# A nanobody on the helical face of YgiN

The binder covers a mostly helical surface of YgiN, a putative quinol monooxygenase from Gammaproteobacteria. Charged and small polar side chains line the helices, while nonpolar ones gather where the helices meet neighbouring strands. All structures and binding outcomes described here come from computation, and none has been measured.

Target sequence: MLWVIATITTAPGHDKDVLNALLDIAPTVRQEAGCQLYQPSQDHPEGPTAYAPPRPDTVTVIEAWDSRQALDDHMATPHMTRFSEATSEWVTHAEIRLIDPVDA

Starting nanobody sequence: QVQLVESGGGMVQPGGSLRLSCAASGFTFKFLALSWVRRAPGKGPEWVSYINIMFGFALYADSVKGRFTISRDNAKNTLYLQMNSLKPEDTALYYCARAAYPKEEADYWGQGTQVTVSS

Co-folded model of the target and the binder:
């Protein structure tokens, strides 16, 4: 199981546009071979003092894939290419962090 | 309108290096996913490398992993392929292409640049 946190930073006010584009493709992504989780997300809007405050203009995708190969195949699908093209004017930065769960 | 122009090909001895460039012009550049594809004499197209610059994500065919590096300069609308440790089997006409990944036909191609690796 490979976990992925994708963090997408947008031009001011365009986080909702990117989020909507992700929601449009999410059903297709969830049907890809090896996809166990694909969840477009945003920071929780209420920030109690014990937690980090919400980030402006930021969208997160929480993902889980069966293998590195499944993730690599996903990144090269037509719908991911179309997503990248459709959102290119709104996205200012993206980071994809691969995370291995660690057991005791 | 949309143009992809490859350059940087040439003749090189085995073990040598070349850097290919692909300049994009004639449009608002919206394509963040680009590929290098090659055609050896008498063969069909072979996907070489792919990059999605938005995510900093690159893929390589097994035959070129560790020898080739794909990159992009967004300010110049230019895609690069750094080719090191070249082999005779790398001899081909190299194209940059939009939306080309192994399972999908490219829907736009440049004219190509010739790479010849021989003793």
């Amino acid at each position: 199981m490979l976990w992925v946190i994708a963090t997408i930073t947008t031009a001011p006010g365009h986080d909702k546009d990117v989020l909507n584009a992700l929601l449009d493709i999410a059903p297709t992504v969830r049907q890809e071979a090896g996809c166990q989780l694909y969840q477009p997300s945003q920071d929780h809007p209420e920030g109690p003092t014990a937690y980090a405050p919400p980030r402006p203009d930021t969208v997160t995708v929480i993902e889980a894939w069966d293998s590195r190969q499944a993730l690599d195949d996903h990144m090269a699908t037509p719908h991911m290419t179309r997503f990248s093209e459709a959102t290119s004017e709104w996205v200012t930065h993206a980071e994809i962090r691969l995370i291995d769960p660690v057991d005791a | 309108q949309v143009q992809l122009v490859e350059s940087g090909g040439g003749m090189v001895q085995p073990g040598g290096s070349l850097r290919l460039s692909c300049a994009a012009s004639g449009f608002t550049f919206k394509f963040l996913a680009l590929s290098w594809v090659r055609r050896a004499p008498g063969k069909g197209p072979e996907w070489v490398s792919y990059i999605n610059i938005m995510f900093g994500f690159a893929l390589y065919a097994d035959s070129v992993k560790g020898r080739f590096t794909i990159s992009r300069d967004n300010a110049k609308n230019t895609l690069y392929l750094q080719m090191n440790s070249l082999k005779p089997e790398d001899t081909a006409l190299y194209y940059c292409a939009r939306a080309a990944y192994p399972k999908e036909e490219a829907d736009y191609w440049g004219q190509g640049t010739q790479v010849t690796v021989s003793s």

Residues are numbered sequentially along each chain, without an antibody numbering scheme. In the starting model, the nanobody's CDR1 loop lies against target T81, S84 and S88, and CDR3 meets target A76 and P78. CDR2 spans the helices and reaches target strand residues A94 and I96. Each mutant is made from, and compared with, the best sequence so far, called the working design.

## L32R

The CDR1 mutation L32R ranks worse than the starting design and is set aside. Leucine rests against target S84 and S88, whereas the arginine mutant cannot be placed on the target with confidence. A long, charged side chain may be awkward beside these small residues, although no reliable geometry is available to show it.

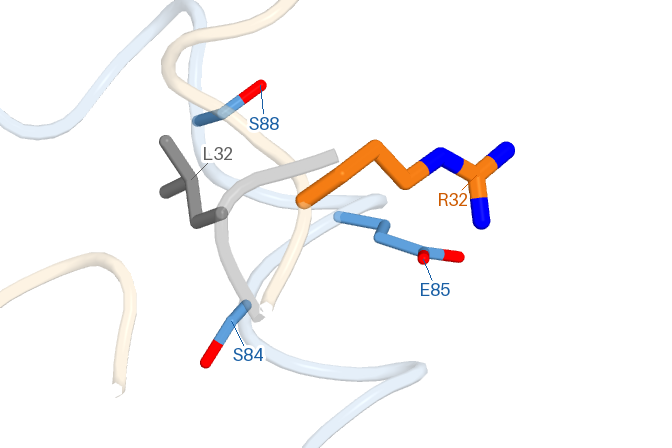
L32R laid onto the earlier design's pose near target S84, E85 and S88, with the old side chain gray, the new one orange and target residues blue. The close-ups each come from a single predicted structure, whose polar contacts are dashed; the text goes by what most predictions agree on, which may be fewer bonds.

## N52D + F57Y

With N52D + F57Y in CDR2, predicted binding is greatly improved, and this mutant becomes the working design. Phenylalanine at 57 touches target D72 and M75. Tyrosine keeps that packing, extends it to target L71 and I96, and forms hydrogen bonds to R68 and D72. A ring tipped with a hydroxyl is well suited to a nonpolar patch edged with charges.

At 52, asparagine's hydrogen bond to target S84 is lost, and aspartate only grazes M75 and S84. The nanobody also shifts: its F31 reaches target E89 and its I53 meets target S84 and E85, while its M54 leaves S84. The contacts point toward the tyrosine, but this comparison cannot divide the credit between the mutations.

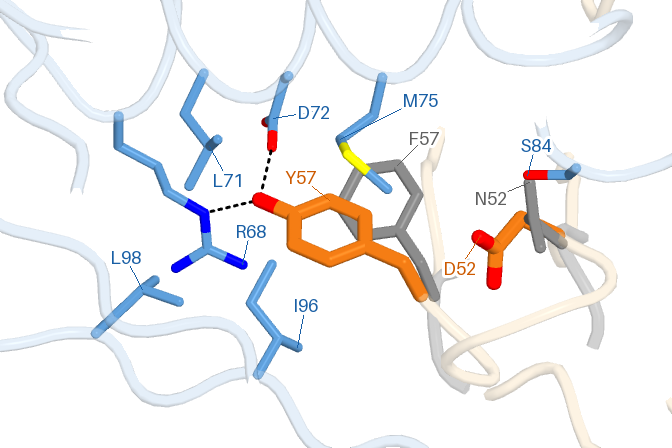
N52D + F57Y with target R68, L71, D72, M75, S84 and I96.

## M54S

M54S, in CDR2, scores far below the working design. Methionine reaches into a hydrophobic cluster formed by target I8, F83, V91 and A94; with serine, the model finds no dependable binding arrangement. Serine is short and polar, so the likely cost is the loss of nonpolar surface that covers this cluster.

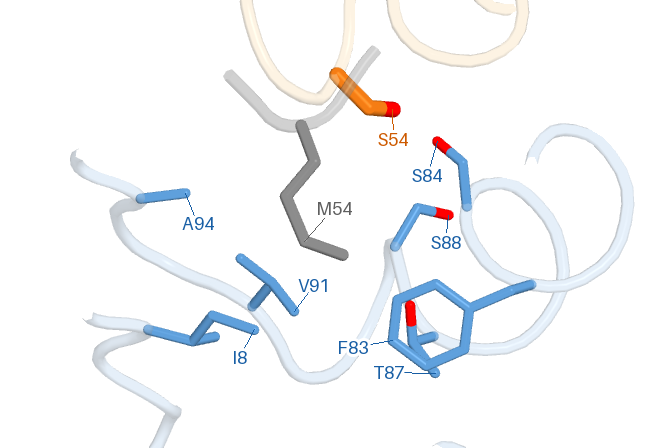
M54S beside target I8, F83, V91 and A94.

## A100P

Predicted binding is essentially unchanged by A100P in CDR3, and alanine stays. The alanine makes only glancing contact with target T81 and E85, while the proline mutant forms a backbone hydrogen bond to T81. The loop appears to tolerate the more rigid residue, but an added hydrogen bond need not bring a net gain, since the groups involved must give up their bonds to water.

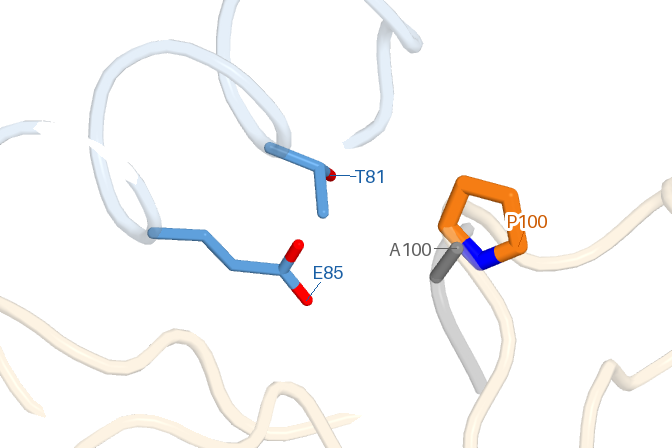
A100P near target T81 and E85.

## M54I

The CDR2 mutant M54I ranks better and is carried forward. Methionine contacts target I8, F83, V91 and A94. Isoleucine keeps F83 and V91 and, in this model, trades the strand contacts for S84 and S88 on the helix. Elsewhere, binder A33 gains packing and a backbone hydrogen bond with target E85. Unlike serine, isoleucine preserves the hydrophobic character of the position, and its compact, branched shape may let CDR1 settle closer to the helix.

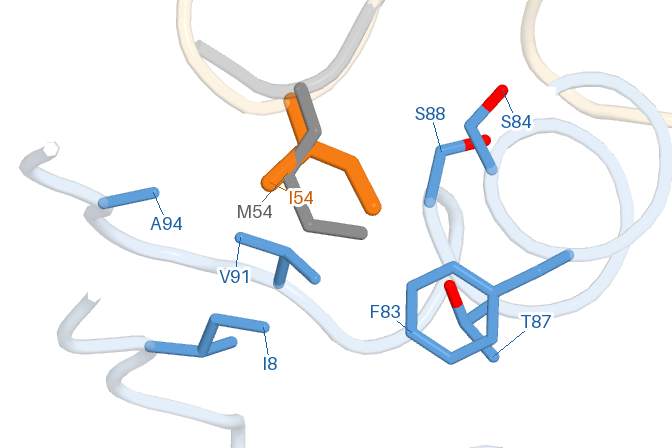
M54I among target I8, F83, S84, S88, V91 and A94.

## F31H

Predicted affinity is lower with F31H in CDR1, so phenylalanine remains. It lies against target S88. Histidine keeps that contact, adds a hydrogen bond to S88 and touches E89, so the contacts alone do not explain the decline. One possibility is that removing water from the more polar ring costs more than the new interactions return.

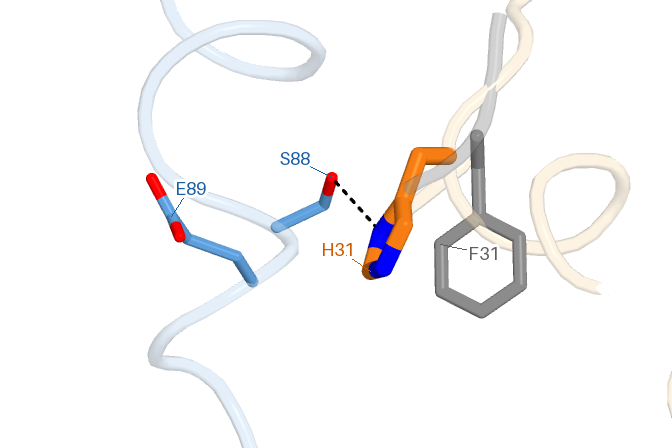
F31H next to target S88 and E89.

## L59R

L59R, at the end of CDR2, ranks far worse. Leucine sits against target D72 and A76, and the arginine mutant has no trustworthy placement. A positive charge might seem a natural partner for target D72 and D73, but a salt bridge needs suitable geometry as well as opposite charges. Arginine may simply be too long for the space that leucine occupies.

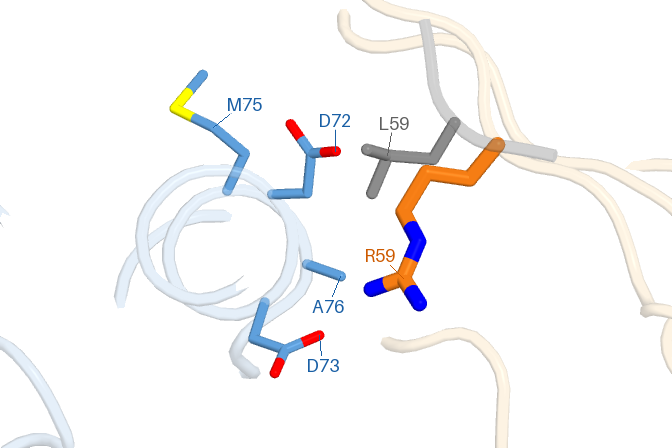
L59R with target D72, D73, M75 and A76.

## L32Y

Introducing L32Y into CDR1 reduces predicted binding. In the working design, leucine only brushes target E85, and tyrosine makes no lasting contact with the target. Binder A33 loses its packing and backbone hydrogen bond to E85, and binder D52 loses contact with target M75. Since arginine also fares worse here, leucine may matter by shaping the loop, with larger replacements disturbing its neighbours.

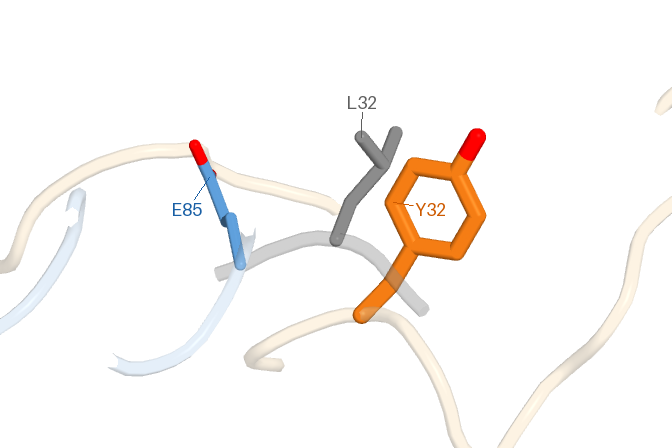
L32Y near target E85.

## I54F

The mutant carrying I54F in CDR2 scores below the working design. Isoleucine contacts target F83, S84, S88 and V91; phenylalanine exchanges F83 for T87 and keeps the rest. Binder F55 gains contact with target M75, but binder A33 again loses its hold on target E85. Taken with serine and methionine, this suggests that position 54 needs a hydrophobic side chain of a particular shape, and that a broad, rigid ring fits less well than isoleucine.

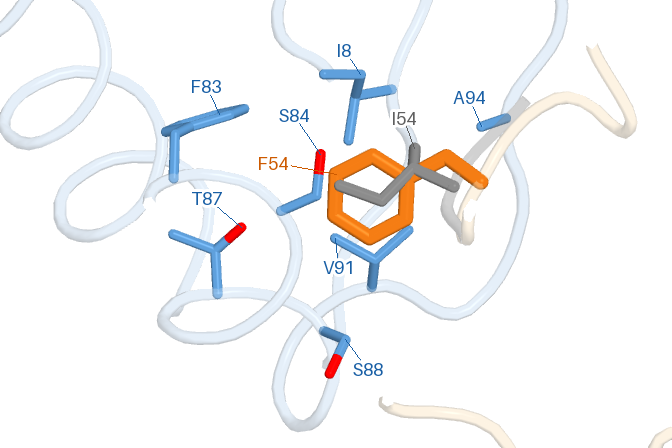
I54F among target F83, S84, T87, S88 and V91.

## F29I + L59I

Together, F29I in CDR1 and L59I in CDR2 rank worse, and neither is kept. Phenylalanine at 29 lies against target E85 and A86, whereas the smaller isoleucine has no persistent contact. At 59, moving the branch closer to the backbone preserves contact with target D72 but gives up A76. Binder Y50 picks up A76, while binder A33 loses its interactions with E85. Both mutated sites shed packing, and either could account for the result.

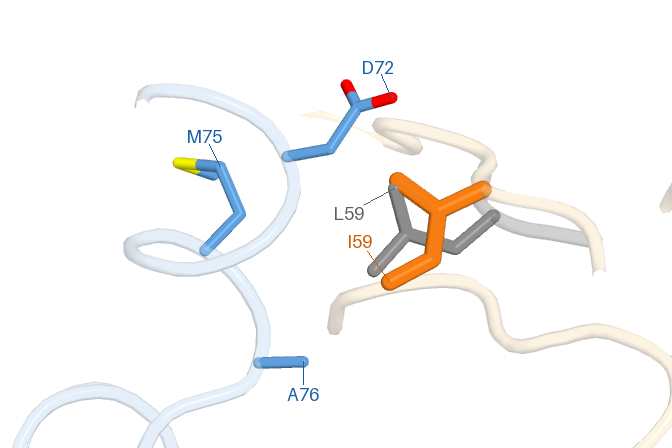
L59I beside target D72, M75 and A76.

## I53T + Y101F

Predicted affinity is lower for I53T + Y101F, which alters CDR2 and CDR3. Isoleucine at 53 leans on target S84 and E85; threonine keeps E85 and forms a hydrogen bond to the backbone of S84. Tyrosine at 101 covers target A76, T77 and P78, but phenylalanine retains only A76.

Binder Y50 gains a hydrogen bond to target T81, while binder D52 and I54 lose their packing against target M75 and S84, respectively. The new hydrogen bonds apparently fail to repay the lost packing, though the effect of each mutation is unresolved.

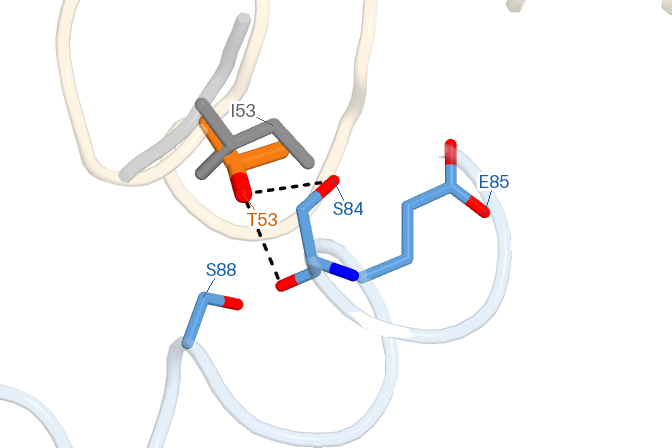
I53T with target S84, E85 and S88.

## F29H + A33Y

The CDR1 pair F29H + A33Y scores far below the working design. Histidine at 29 fails to maintain phenylalanine's contacts with target E85 and A86. Alanine at 33 sits close enough to E85 for packing and a backbone hydrogen bond, whereas tyrosine merely skims target T81 and S84.

The nanobody moves on the surface. Its K30 gains a hydrogen bond to the backbone of target V91 and its L32 meets E85, but its D52 leaves target M75 and its I53 leaves S84 and E85. A bulky ring at 33 could be prying the surfaces apart, although the change at 29 may also contribute.

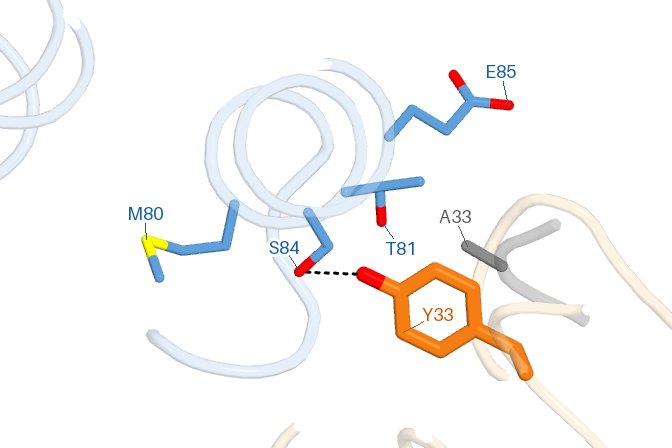
A33Y near target M80, T81, S84 and E85.

## Y57D

Y57D in CDR2 sharply reduces predicted binding. Tyrosine hydrogen-bonds to target R68 and D72 and nestles against L71, D72, M75 and I96. The aspartate mutant yields no convincing model of the complex. Although aspartate could in principle pair with R68, it removes the ring and brings a negative charge toward D72, both plausible penalties.

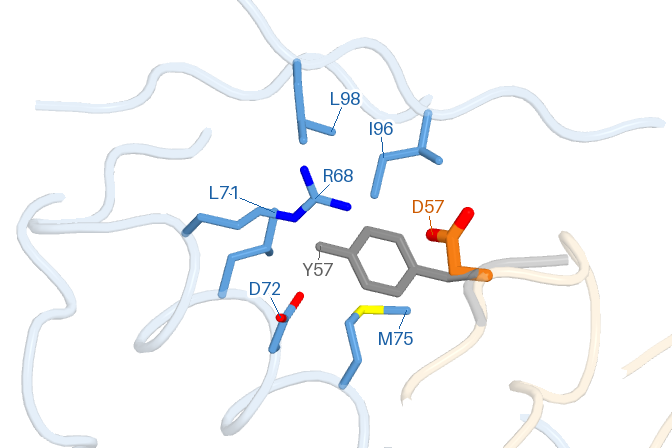
Y57D laid onto the earlier design's pose, with target R68, L71, D72, M75 and I96.

## Y57F

Restoring the original CDR2 residue with Y57F ranks far worse. Only the hydroxyl is removed, yet the hydrogen bonds to target R68 and D72 disappear and the ring's packing shrinks to M75 alone. Binder F55 gains contact with M75 as binder D52 loses it. Because the aspartate at 52 is still present, this mutant isolates the value of tyrosine in the working design. Its hydroxyl probably anchors the ring where it can also reach target L71 and I96.

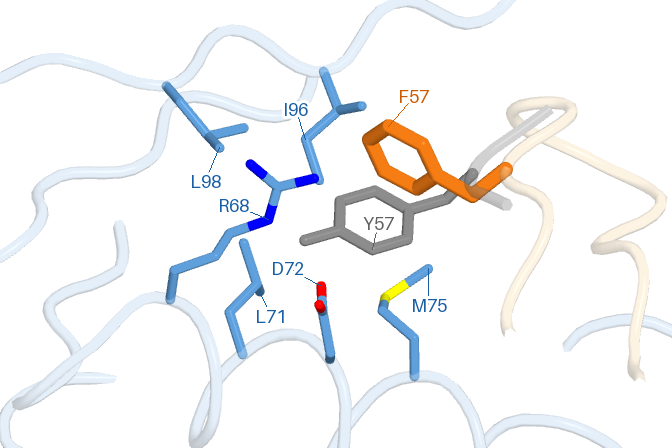
Y57F among target R68, L71, D72, M75 and I96.

## Y57M

With Y57M at the same CDR2 position, predicted affinity is much lower, and tyrosine stays. Of the tyrosine's partners, methionine touches only target M75, and the hydrogen bonds are gone. Nearby, binder Y50 takes over target A76 from binder L59, and binder F55 meets M75. A flexible nonpolar chain evidently cannot stand in for the combination of ring and hydroxyl.

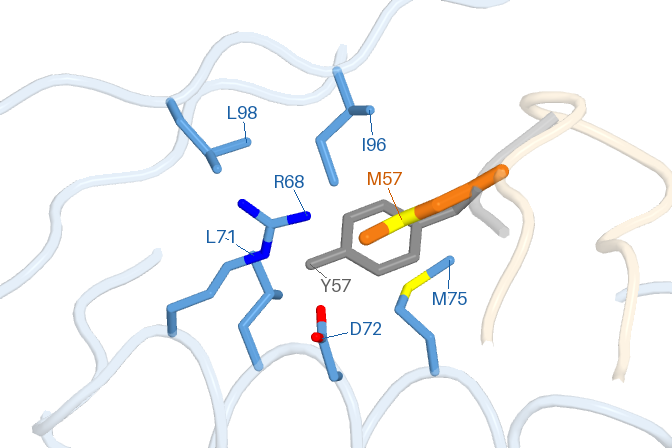
Y57M with target R68, L71, D72, M75 and I96.

## A99G

A99G in CDR3 scores above the working design and replaces it. Alanine lightly touches target T81 and E85, and glycine has equally faint contact with R82. The gains lie farther along the loop: binder A100 settles against target A76, and binder K103 packs against target D73 and forms a salt bridge with it. Binder L59 gives up A76. Glycine allows backbone angles that are unfavourable for alanine, so it may help by letting CDR3 rearrange and bring these neighbours to the surface.

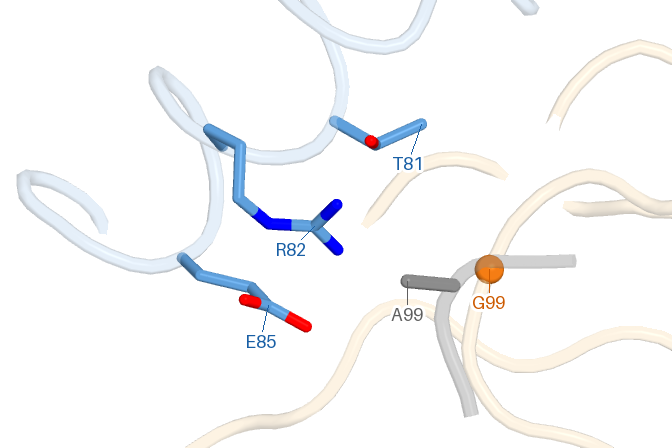
A99G near target T81, R82 and E85.

## G56N

Predicted binding is reduced by G56N in CDR2, and glycine is retained. Neither residue makes sustained contact with the target. The losses appear on either side, where binder I54 no longer packs against target F83, nor binder Y57 against target D72. Glycine probably supports a turn that seats both of these side chains at once.

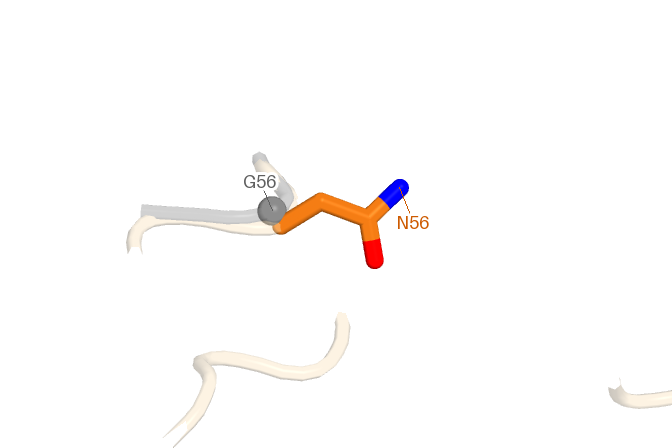
G56N, with no target residue close enough to be drawn.

## N52D + M54I + F57Y + A99G

The best design overall carries N52D + M54I + F57Y + A99G. It ranks far better than the starting nanobody, and its interface is predicted with confidence.

Final nanobody sequence: QVQLVESGGGMVQPGGSLRLSCAASGFTFKFLALSWVRRAPGKGPEWVSYIDIIFGYALYADSVKGRFTISRDNAKNTLYLQMNSLKPEDTALYYCARGAYPKEEADYWGQGTQVTVSS

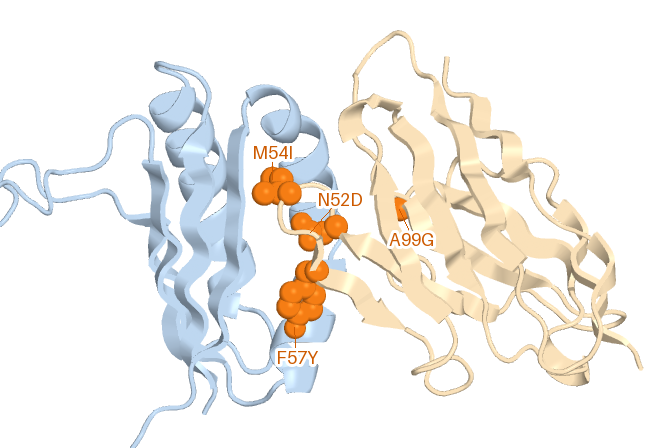
The whole final complex, with the target pale blue, the binder pale orange and the side chains that differ from the start as orange spheres.

## What this surface asks of a binder

The predictions favor an interface built around CDR2. Binder position 57 calls for tyrosine, whose hydroxyl can engage target R68 and D72 while its ring covers L71, M75 and I96. Position 54 does best with a compact hydrophobic residue: in the final model, isoleucine meets target I8, F83, S84, S88 and V91. Beside it, binder F55 covers target strand residues A6, I8 and A94 to I96, and binder I53 lies along the helix. Binder D52 touches target M75, but its separate value is untested.

The other loops supply a largely polar border. In CDR1, the backbone of the small A33 bonds to target E85, and F31 covers target S88 and E89. In CDR3, binder R98, K103 and E104 form salt bridges with target E85, D73 and R82, respectively, although R98 also lies close to the like charge of R82. Glycine is favored at binder positions 56 and 99, apparently for the loop shapes it permits.

The predictions disfavor losing the ring or hydroxyl at binder position 57, a small polar or aromatic residue at 54, arginine at 59, histidine at 31 and larger side chains at 32. Bulk at 33 is suspect too, though it appears only in a paired mutation. An extra hydrogen bond is not enough by itself; on this surface, the favored polar contacts come together with close packing.